The target is ribonuclease HII from the Terrabacteria group.

Target sequence: MDLYQIEQNLHEQGYLHILGTDEAGRGPMAGPLVAAAVILPENYHLDGLNDSKKTSPKMREKLYDIIKKEAIEVTVEIVPVEVVDRINVYQASKQAMLSCIEKMQSRIDYVLTDAMKLNIDIPCLDIIKGDQKAAAIAAASIIAKVTRDRLMVELDRIYPQYGFKKHKGYVTKYHLEMLAKYGPSPVHRQSFEPVHRITLEQMKLDLDD

Starting binder sequence: DEDSEKRRELYVKAFFAFLTVYPNSKGDEETFEEFFEKYKKIFEKNNFDLELFESFFKTLERIFFD

The predicted pose of the binder on its target:
């Protein structure tokens, strides 16, 4: 477990402003996708920083606040459901990461991504499970996850019948039961199989008039 | 119930309009409150729940301004 080694090696090679980027929300069948990008200071260390999925919700909120305060810069891009359905979730993630990079005001010397190859003029390394291998990517994963979770809590207030505040739009038994009971909401991703299947069944019922 | 469902859809449309337009404009000087005022008429016209409005406002503020 060497969360800081890649960045240390890049610093030794003369790359100072190293950007990490990650997304949250490729898997859920409802709600937006969120990408984040973070530039951390040289020789940065943050106790408890780890993969956002392995970090408790309470710890994630704490880390979020620390990262927002201590990072050189943080950017966020939020992709609504309509766009995810139009361009697919892979392209939505890729375009959101590119937007986060484009919005940076700071100089960027190197880009580290979580398993996403980007075609950019800045030196870039895509790292499989990068949120477990690079501190800037781990920080970006925290920012993206907390941001997306907050948005899902807000969507739960608008559509309380689906349980968004608990399952965050992911495919769970409860979510599937509510999808079958109420049909999809405007924030369900029609391009995703469980949602698409319910839509096709409704179309069949309409034709059977 | 029909009016309630229409109001929820307008809420979601306004919600995502905020997320896609504000606050990611590079170099633009529009404050969150100025951006919010542009959509306030939509909220007022459709009698959006005040608690939802305040919650949404605080959430966006935390994401983009702190």
């Amino acid at each position: 477990m060497d969360l800081y080694q890649i960045e240390q090696n890049l610093h030794e090679q003369g790359y100072l402003h190293i950007l990490g980027t990650d997304e949250a929300g490729r898997g859920p069948m409802a709600g937006p996708l969120v990408a984040a990008a973070v530039i951390l200071p040289e020789n940065y260390h943050l106790d408890g920083l780890n993969d956002s999925k392995k970090t408790s919700p309470k710890m994630r909120e704490k880390l979020y606040d620390i990262i927002k305060k201590e990072a050189i810069e943080v950017t966020v891009e939020i992709v609504p459901v309509e766009v995810v359905d139009r361009i697919n979730v892979y392209q939505a993630s890729k375009q959101a990461m590119l937007s986060c990079i484009e919005k940076m005001q700071s100089r960027i010397d190197y880009v580290l991504t979580d398993a996403m190859k980007l075609n950019i003029d800045i030196p870039c390394l895509d790292i499989i499970k990068g949120d477990q291998k690079a501190a800037a990517i781990a920080a970006a994963s925290i920012i993206a996850k907390v941001t997306r979770d907050r948005l899902m809590v807000e969507l739960d207030r608008i559509y309380p019948q689906y349980g968004f505040k608990k399952h965050k739009g992911y495919v769970t038994k409860y979510h599937l039961e509510m999808l079958a009971k109420y049909g999809p909401s405007p924030v369900h991703r029609q391009s995703f199989e469980p949602v698409h299947r319910i839509t096709l069944e409704q179309m069949k019922l309409d034709l059977d008039d | 119930d029909e009016d309630s469902e229409k109001r929820r859809e307008l809420y979601v449309k306004a919600f995502f309009a905020f997320l896609t337009v504000y606050p990611n404009s590079k170099g633009d000087e529009e404050t969150f409150e100025e951006f919010f005022e542009k959509y306030k008429k939509i909220f007022e016209k459709n009698n959006f729940d005040l608690e939802l409005f305040e919650s949404f406002f605080k959430t966006l503020e935390r994401i983009f301004f702190d």

All structures and changes in binding described here were predicted by computation, and none was observed in an experiment.

The first variant combined Phe16Leu in the binder's first helix with Leu52Ile in its third, and predicted affinity fell. One edit exchanged an aromatic ring for a smaller aliphatic group, and the other moved a branch closer to the backbone. Neither the variant nor its parent, the starting design, could be placed reliably on the target, so no contact accounts for the loss.

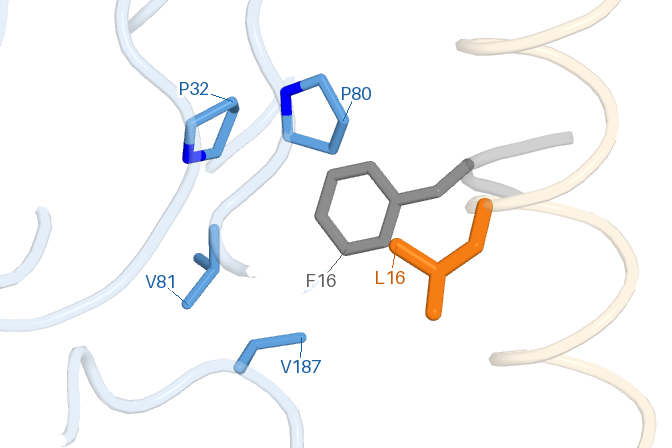
Phe16Leu near the target's Pro32, Pro80, Val81 and Val187, with the old side chain in gray, the new one in orange and target residues in blue. The close-ups each come from a single predicted structure, whose polar contacts are dashed; the description keeps to bonds found in a majority of the models.

Phe16Ile, made alone, was predicted to weaken binding. The binding geometry remained uncertain, but both variants that removed this ring had lost ground, suggesting that a smaller hydrophobic group was a poor substitute.

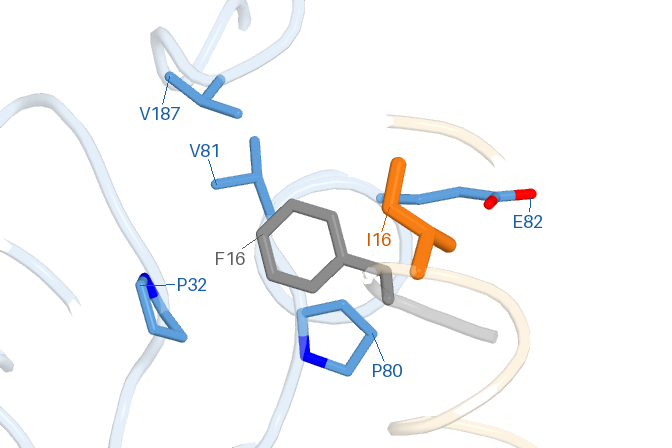
Phe16Ile near the target's Pro32, Pro80, Val81, Glu82 and Val187.

Arg8Glu and Glu9Phe together were predicted to destabilize the complex. They reversed one charge on the first helix and replaced its neighbor with a bulky ring. With no dependable model of the interface, their effects could not be separated.

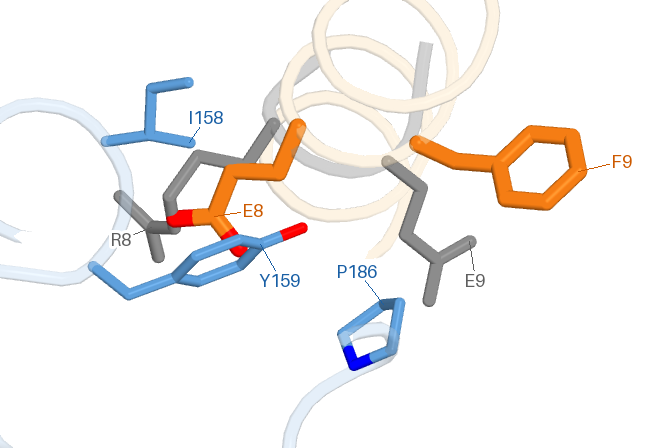
Arg8Glu and Glu9Phe with the target's Ile158, Tyr159 and Pro186.

With Ser55Thr in the third helix, predicted affinity fell. Threonine keeps the hydroxyl but branches at the beta carbon, which helices tolerate less well. That may have mattered, although there were no trustworthy contacts to compare.

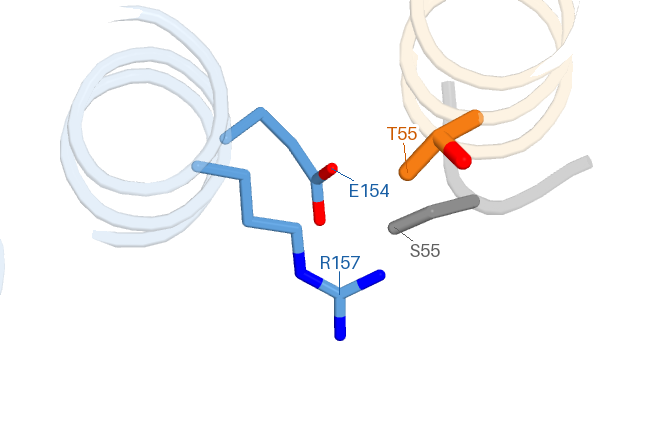
Ser55Thr beside the target's Glu154 and Arg157.

Thr59Asp, one turn farther along, was predicted to diminish binding. It introduced a negative charge and a residue that generally fits poorly in mid-helix. The binder's placement stayed unresolved, leaving the cause open.

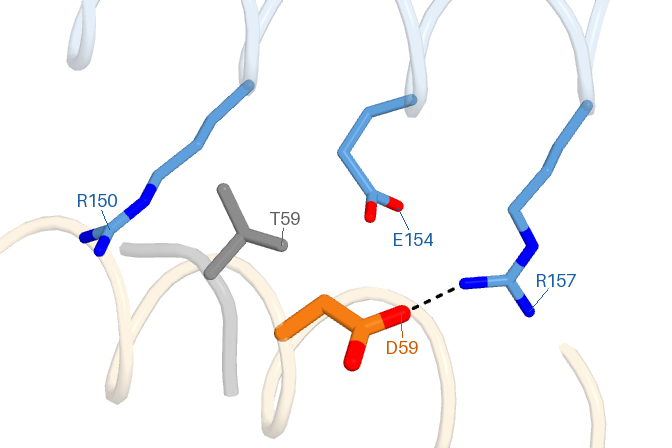
Thr59Asp near the target's Arg150, Glu154 and Arg157.

Phe64Gly, near the end of the third helix, was predicted to weaken binding. Glycine removes the whole hydrophobic side chain and loosens the backbone. Either could have been costly, but the structures were too uncertain to say.

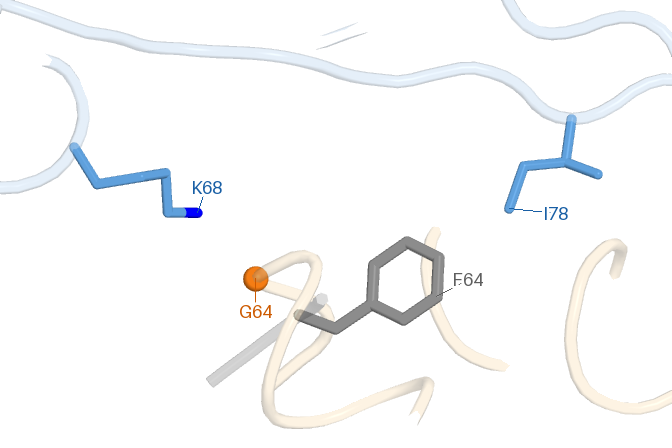
Phe64Gly near the target's Lys68 and Ile78.

Asn24Ala, in the loop after the first helix, left predicted affinity about the same. This variant did settle into a defined position, in which Ala24 made no lasting contact with the target. The edit was not kept.

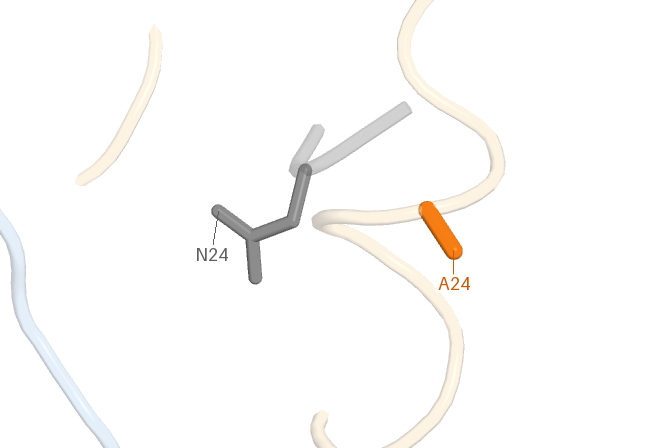
Asn24Ala, with the old binder laid onto the new pose and no target residue close enough to draw.

Glu9Asn also made little difference to predicted binding. Whereas Glu9 had no reliable placement, the neutral Asn9 hydrogen-bonded to the target's Tyr159 and rested against that residue and Pro186. Plausible contacts did not amount to an improvement, and the starting design remained the parent.

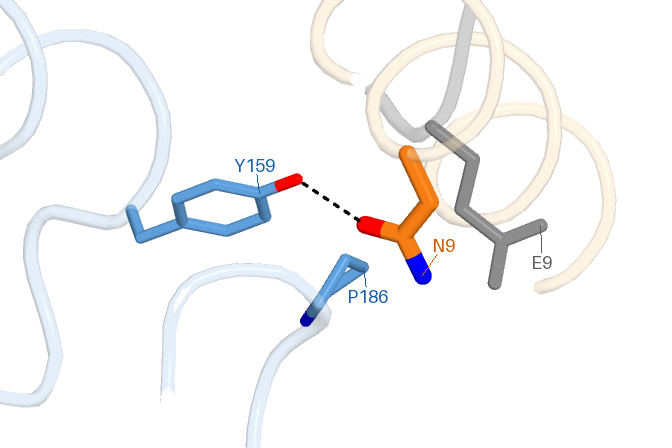
Glu9Asn beside the target's Tyr159 and Pro186.

Ser55Pro was predicted to destabilize the complex. Proline lacks the backbone amide hydrogen that a helix needs, so it may have distorted the third helix, though no firm interface was available to show this. Both replacements for Ser55 were less suited to a helix than serine.

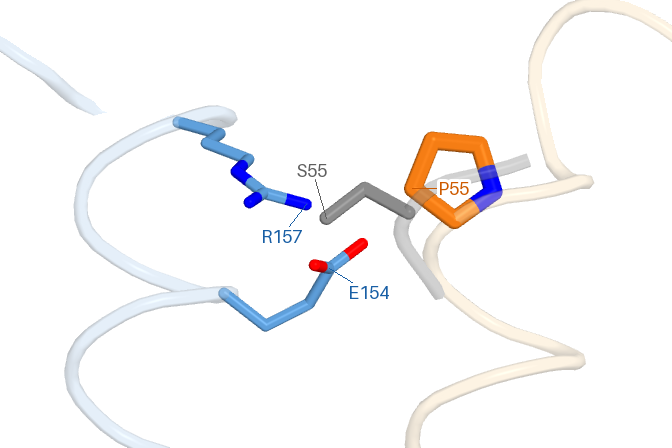
Ser55Pro beside the target's Glu154 and Arg157.

When Tyr11Ile in the first helix was paired with Arg62Asp in the third, predicted affinity rose sharply. Unlike its parent, this variant had a well-defined position on the target. Ile11 packed against the target's helical Ile158, a natural pairing of aliphatic side chains, while Asp62 only grazed the target's Tyr64 and Lys68. The new packing may have helped, as may the charge reversal near a lysine, but neither edit was tested alone. Both were carried forward in the new parent.

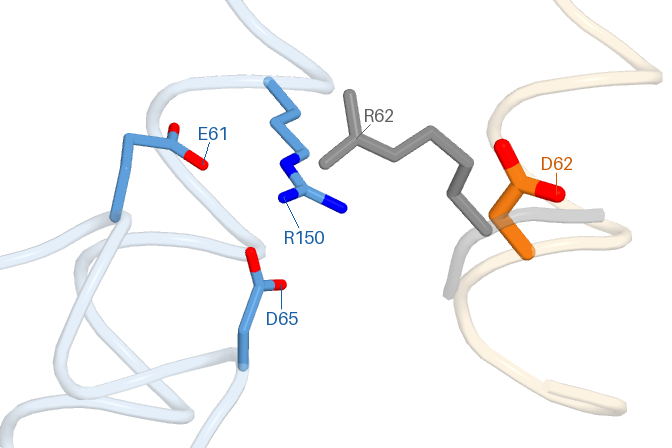
Arg62Asp with the target's Glu61, Asp65 and Arg150.

Phe15Asn with Pro23Tyr was predicted to weaken binding greatly. In the parent, Phe15 of the first helix lay against the target's Leu151, and the loop residue Pro23 brushed the target's Glu77 and Lys103. The variant no longer docked convincingly. A polar amide is a poor partner for leucine, and removing proline may have relaxed the loop, so either edit could have contributed.

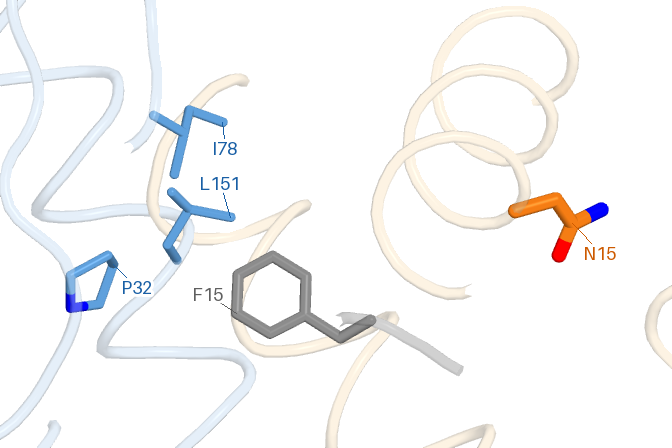
Phe15Asn near the target's Pro32, Ile78 and Leu151, with the variant laid onto the parent's pose.

Predicted affinity fell with Lys26Ile in the same loop. Lys26 had formed a salt bridge with the target's Glu73 and packed on Thr75, whereas Ile26 lay against the target's Lys103 instead. The new nonpolar contact apparently did not repay the loss of a charge pair on this polar surface.

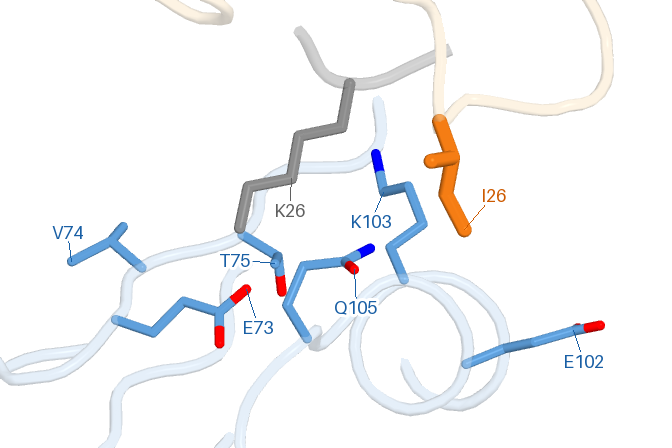
Lys26Ile among the target's Glu73, Thr75, Glu102, Lys103 and Gln105.

Ile63Phe in the third helix was predicted to destabilize the complex severely. Ile63 had bridged the target's strand residues Val76 and Ile78 and its helical Thr147 and Leu151, while making a backbone hydrogen bond to the target's Lys68. Phe63 kept Thr147 and Leu151 and added Arg150, but lost the strand contacts and the hydrogen bond. Elsewhere, the binder's Phe16 gained the target's Val187, while Leu19 came away from the target's Pro80 and Phe56 from its Leu151. The ring was probably too bulky for the space between strand and helix, disturbing the fit of both binder helices.

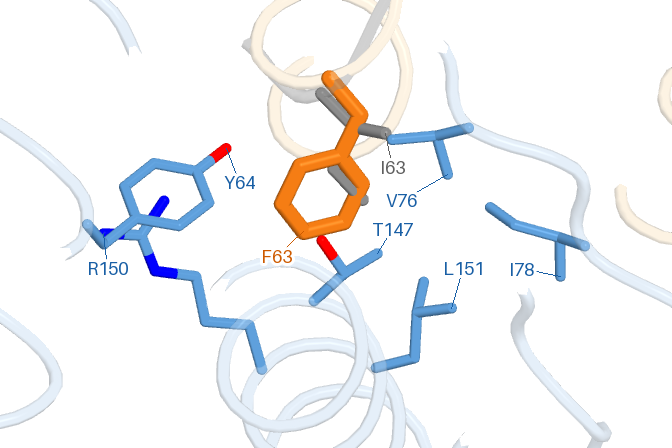
Ile63Phe with the target's Tyr64, Val76, Ile78, Thr147, Arg150 and Leu151.

Arg8Lys together with Thr59Ile brought a steep fall in predicted affinity. Arg8 had hydrogen-bonded to the backbone of the target's Ile158 and packed on Ile158 and Tyr159. Thr59 had hydrogen-bonded to the target's Glu154 and packed on it and Arg150. The variant had no reliable placement. Lysine keeps the charge but lacks arginine's flat, multi-donor tip, and isoleucine has no hydroxyl, so both hydrogen bonds were plausible casualties, though their shares of the loss are unknown.

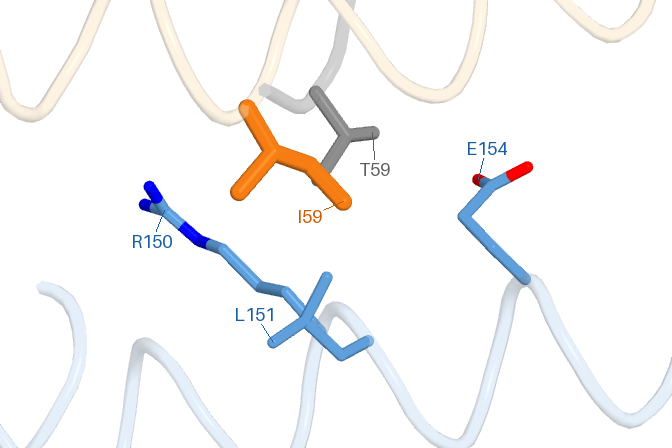
Thr59Ile beside the target's Arg150, Leu151 and Glu154.

Glu9Lys was predicted to strengthen binding. Both the old and new side chains only skimmed the target's Tyr159, and the binder's Val12 lost its packing on that residue, so the contacts did not explain the gain. A longer-range benefit of positive charge is conceivable, and would fit the lack of improvement with neutral asparagine on the earlier parent. The variant became the parent.

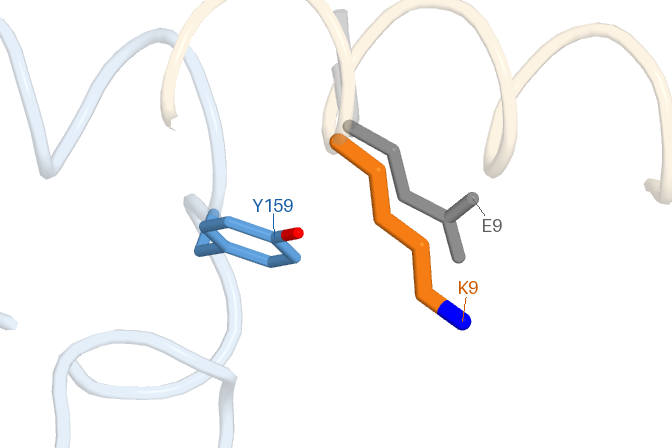
Glu9Lys beside the target's Tyr159.

The combination of Glu5His and Phe15Leu was predicted to diminish binding. In the first helix, Glu5 had lightly touched the target's Tyr159 and Phe15 had packed on its Leu151, but neither replacement held a steady contact. The binder's Phe56 also lost a backbone hydrogen bond to the target's Glu154. Leucine may have been too short to do the ring's job, consistent with the earlier loss involving Asn15, although neither edit at position 15 was made alone.

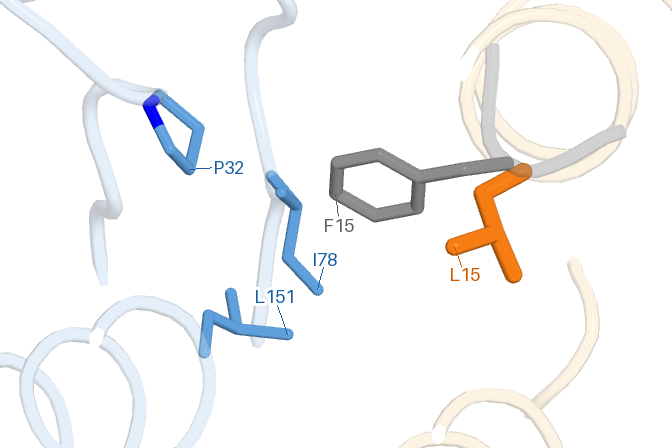
Phe15Leu near the target's Pro32, Ile78 and Leu151.

Phe56Val in the third helix was predicted to boost binding. Phe56 had packed on the target's Leu151, Glu154, Leu155 and Ile158, with a backbone hydrogen bond to Glu154, whereas Val56 made only glancing contact with Glu154, Arg157 and Ile158. The binder shifted, bringing its Glu5, Lys9 and Val12 against the target's Tyr159, Pro186 and Ile158, respectively. In exchange, Leu19 lost the target's Pro80, Thr59 lost its Arg150, and Ser55 gave up a hydrogen bond to its Glu154. Removing the ring seems to have let the first helix seat better, and Val56 was kept in the new parent.

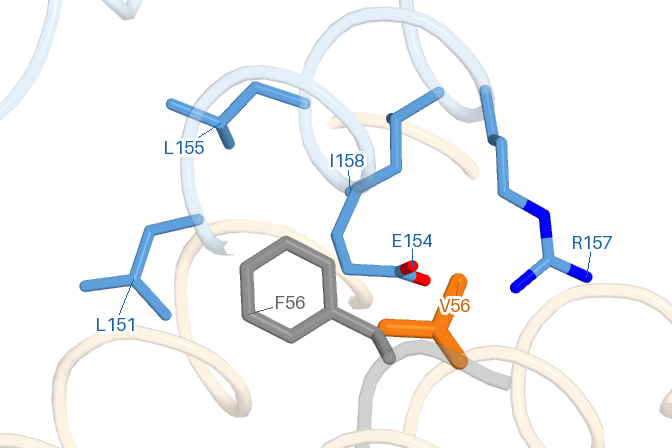
Phe56Val against the target's Leu151, Glu154, Leu155, Arg157 and Ile158.

Leu19Ala with Thr20Arg, both in the first helix, was predicted to weaken binding drastically. Leu19 had reached the target's Ile78 and Leu151, but Ala19 retained only Ile78. Arg20 preserved threonine's packing on the target's Pro80 and added a salt bridge with its Glu82, yet also came close to its positively charged Arg86. Lost hydrophobic packing, charge repulsion or both may have outweighed the salt bridge.

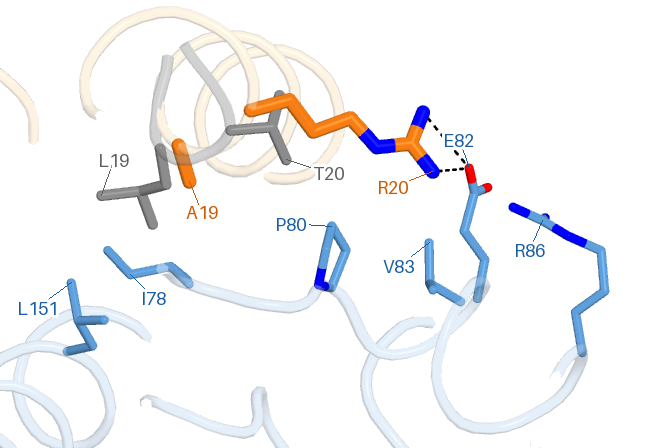
Thr20Arg and Leu19Ala with the target's Ile78, Pro80, Glu82, Arg86 and Leu151.

The best design overall carried Glu9Lys, Tyr11Ile, Phe56Val and Arg62Asp. It was predicted to bind far more strongly than the starting design, through a confidently modelled interface.

Final binder sequence: DEDSEKRRKLIVKAFFAFLTVYPNSKGDEETFEEFFEKYKKIFEKNNFDLELFESVFKTLEDIFFD

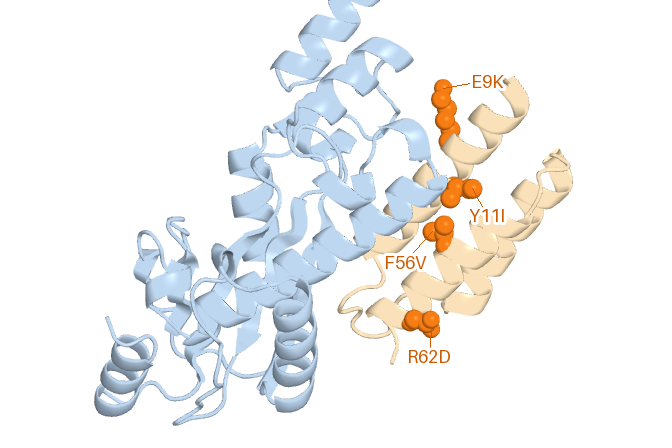
The whole final complex, with the target in pale blue, the binder in pale orange and the side chains that differ from the start as orange spheres.

The predictions favor a binder that covers the target's hydrophobic surface with well-sized nonpolar side chains. In the final model, the binder's Ile11 and Val12 met the target's Ile158, and Phe15 covered its Leu151, Glu154 and Leu155. The binder's Leu19 and Phe64 each spanned the target's Ile78 and Leu151, while Phe16 lay on its Pro32 and Pro80. The results favor keeping rings at binder positions 16 and 64 and, on evidence from paired edits only, phenylalanine at 15 and leucine at 19. More bulk was not always better, since isoleucine outperformed phenylalanine at 63, as did valine at 56.

Around this core, the predictions favor polar side chains that can also pack. These include the binder's Arg8 on the target's Ile158 and Tyr159, Lys9 on its Pro186, Ser55 hydrogen-bonded to its Arg157, and Thr59 against its Glu154. Lysine was also preferred at binder position 26, although its salt bridge did not persist in the final model. The predictions argue against proline or glycine in the third helix, against crowding the space between the target's strand and helix, and, more tentatively, against placing a positive charge beside the target's Arg86.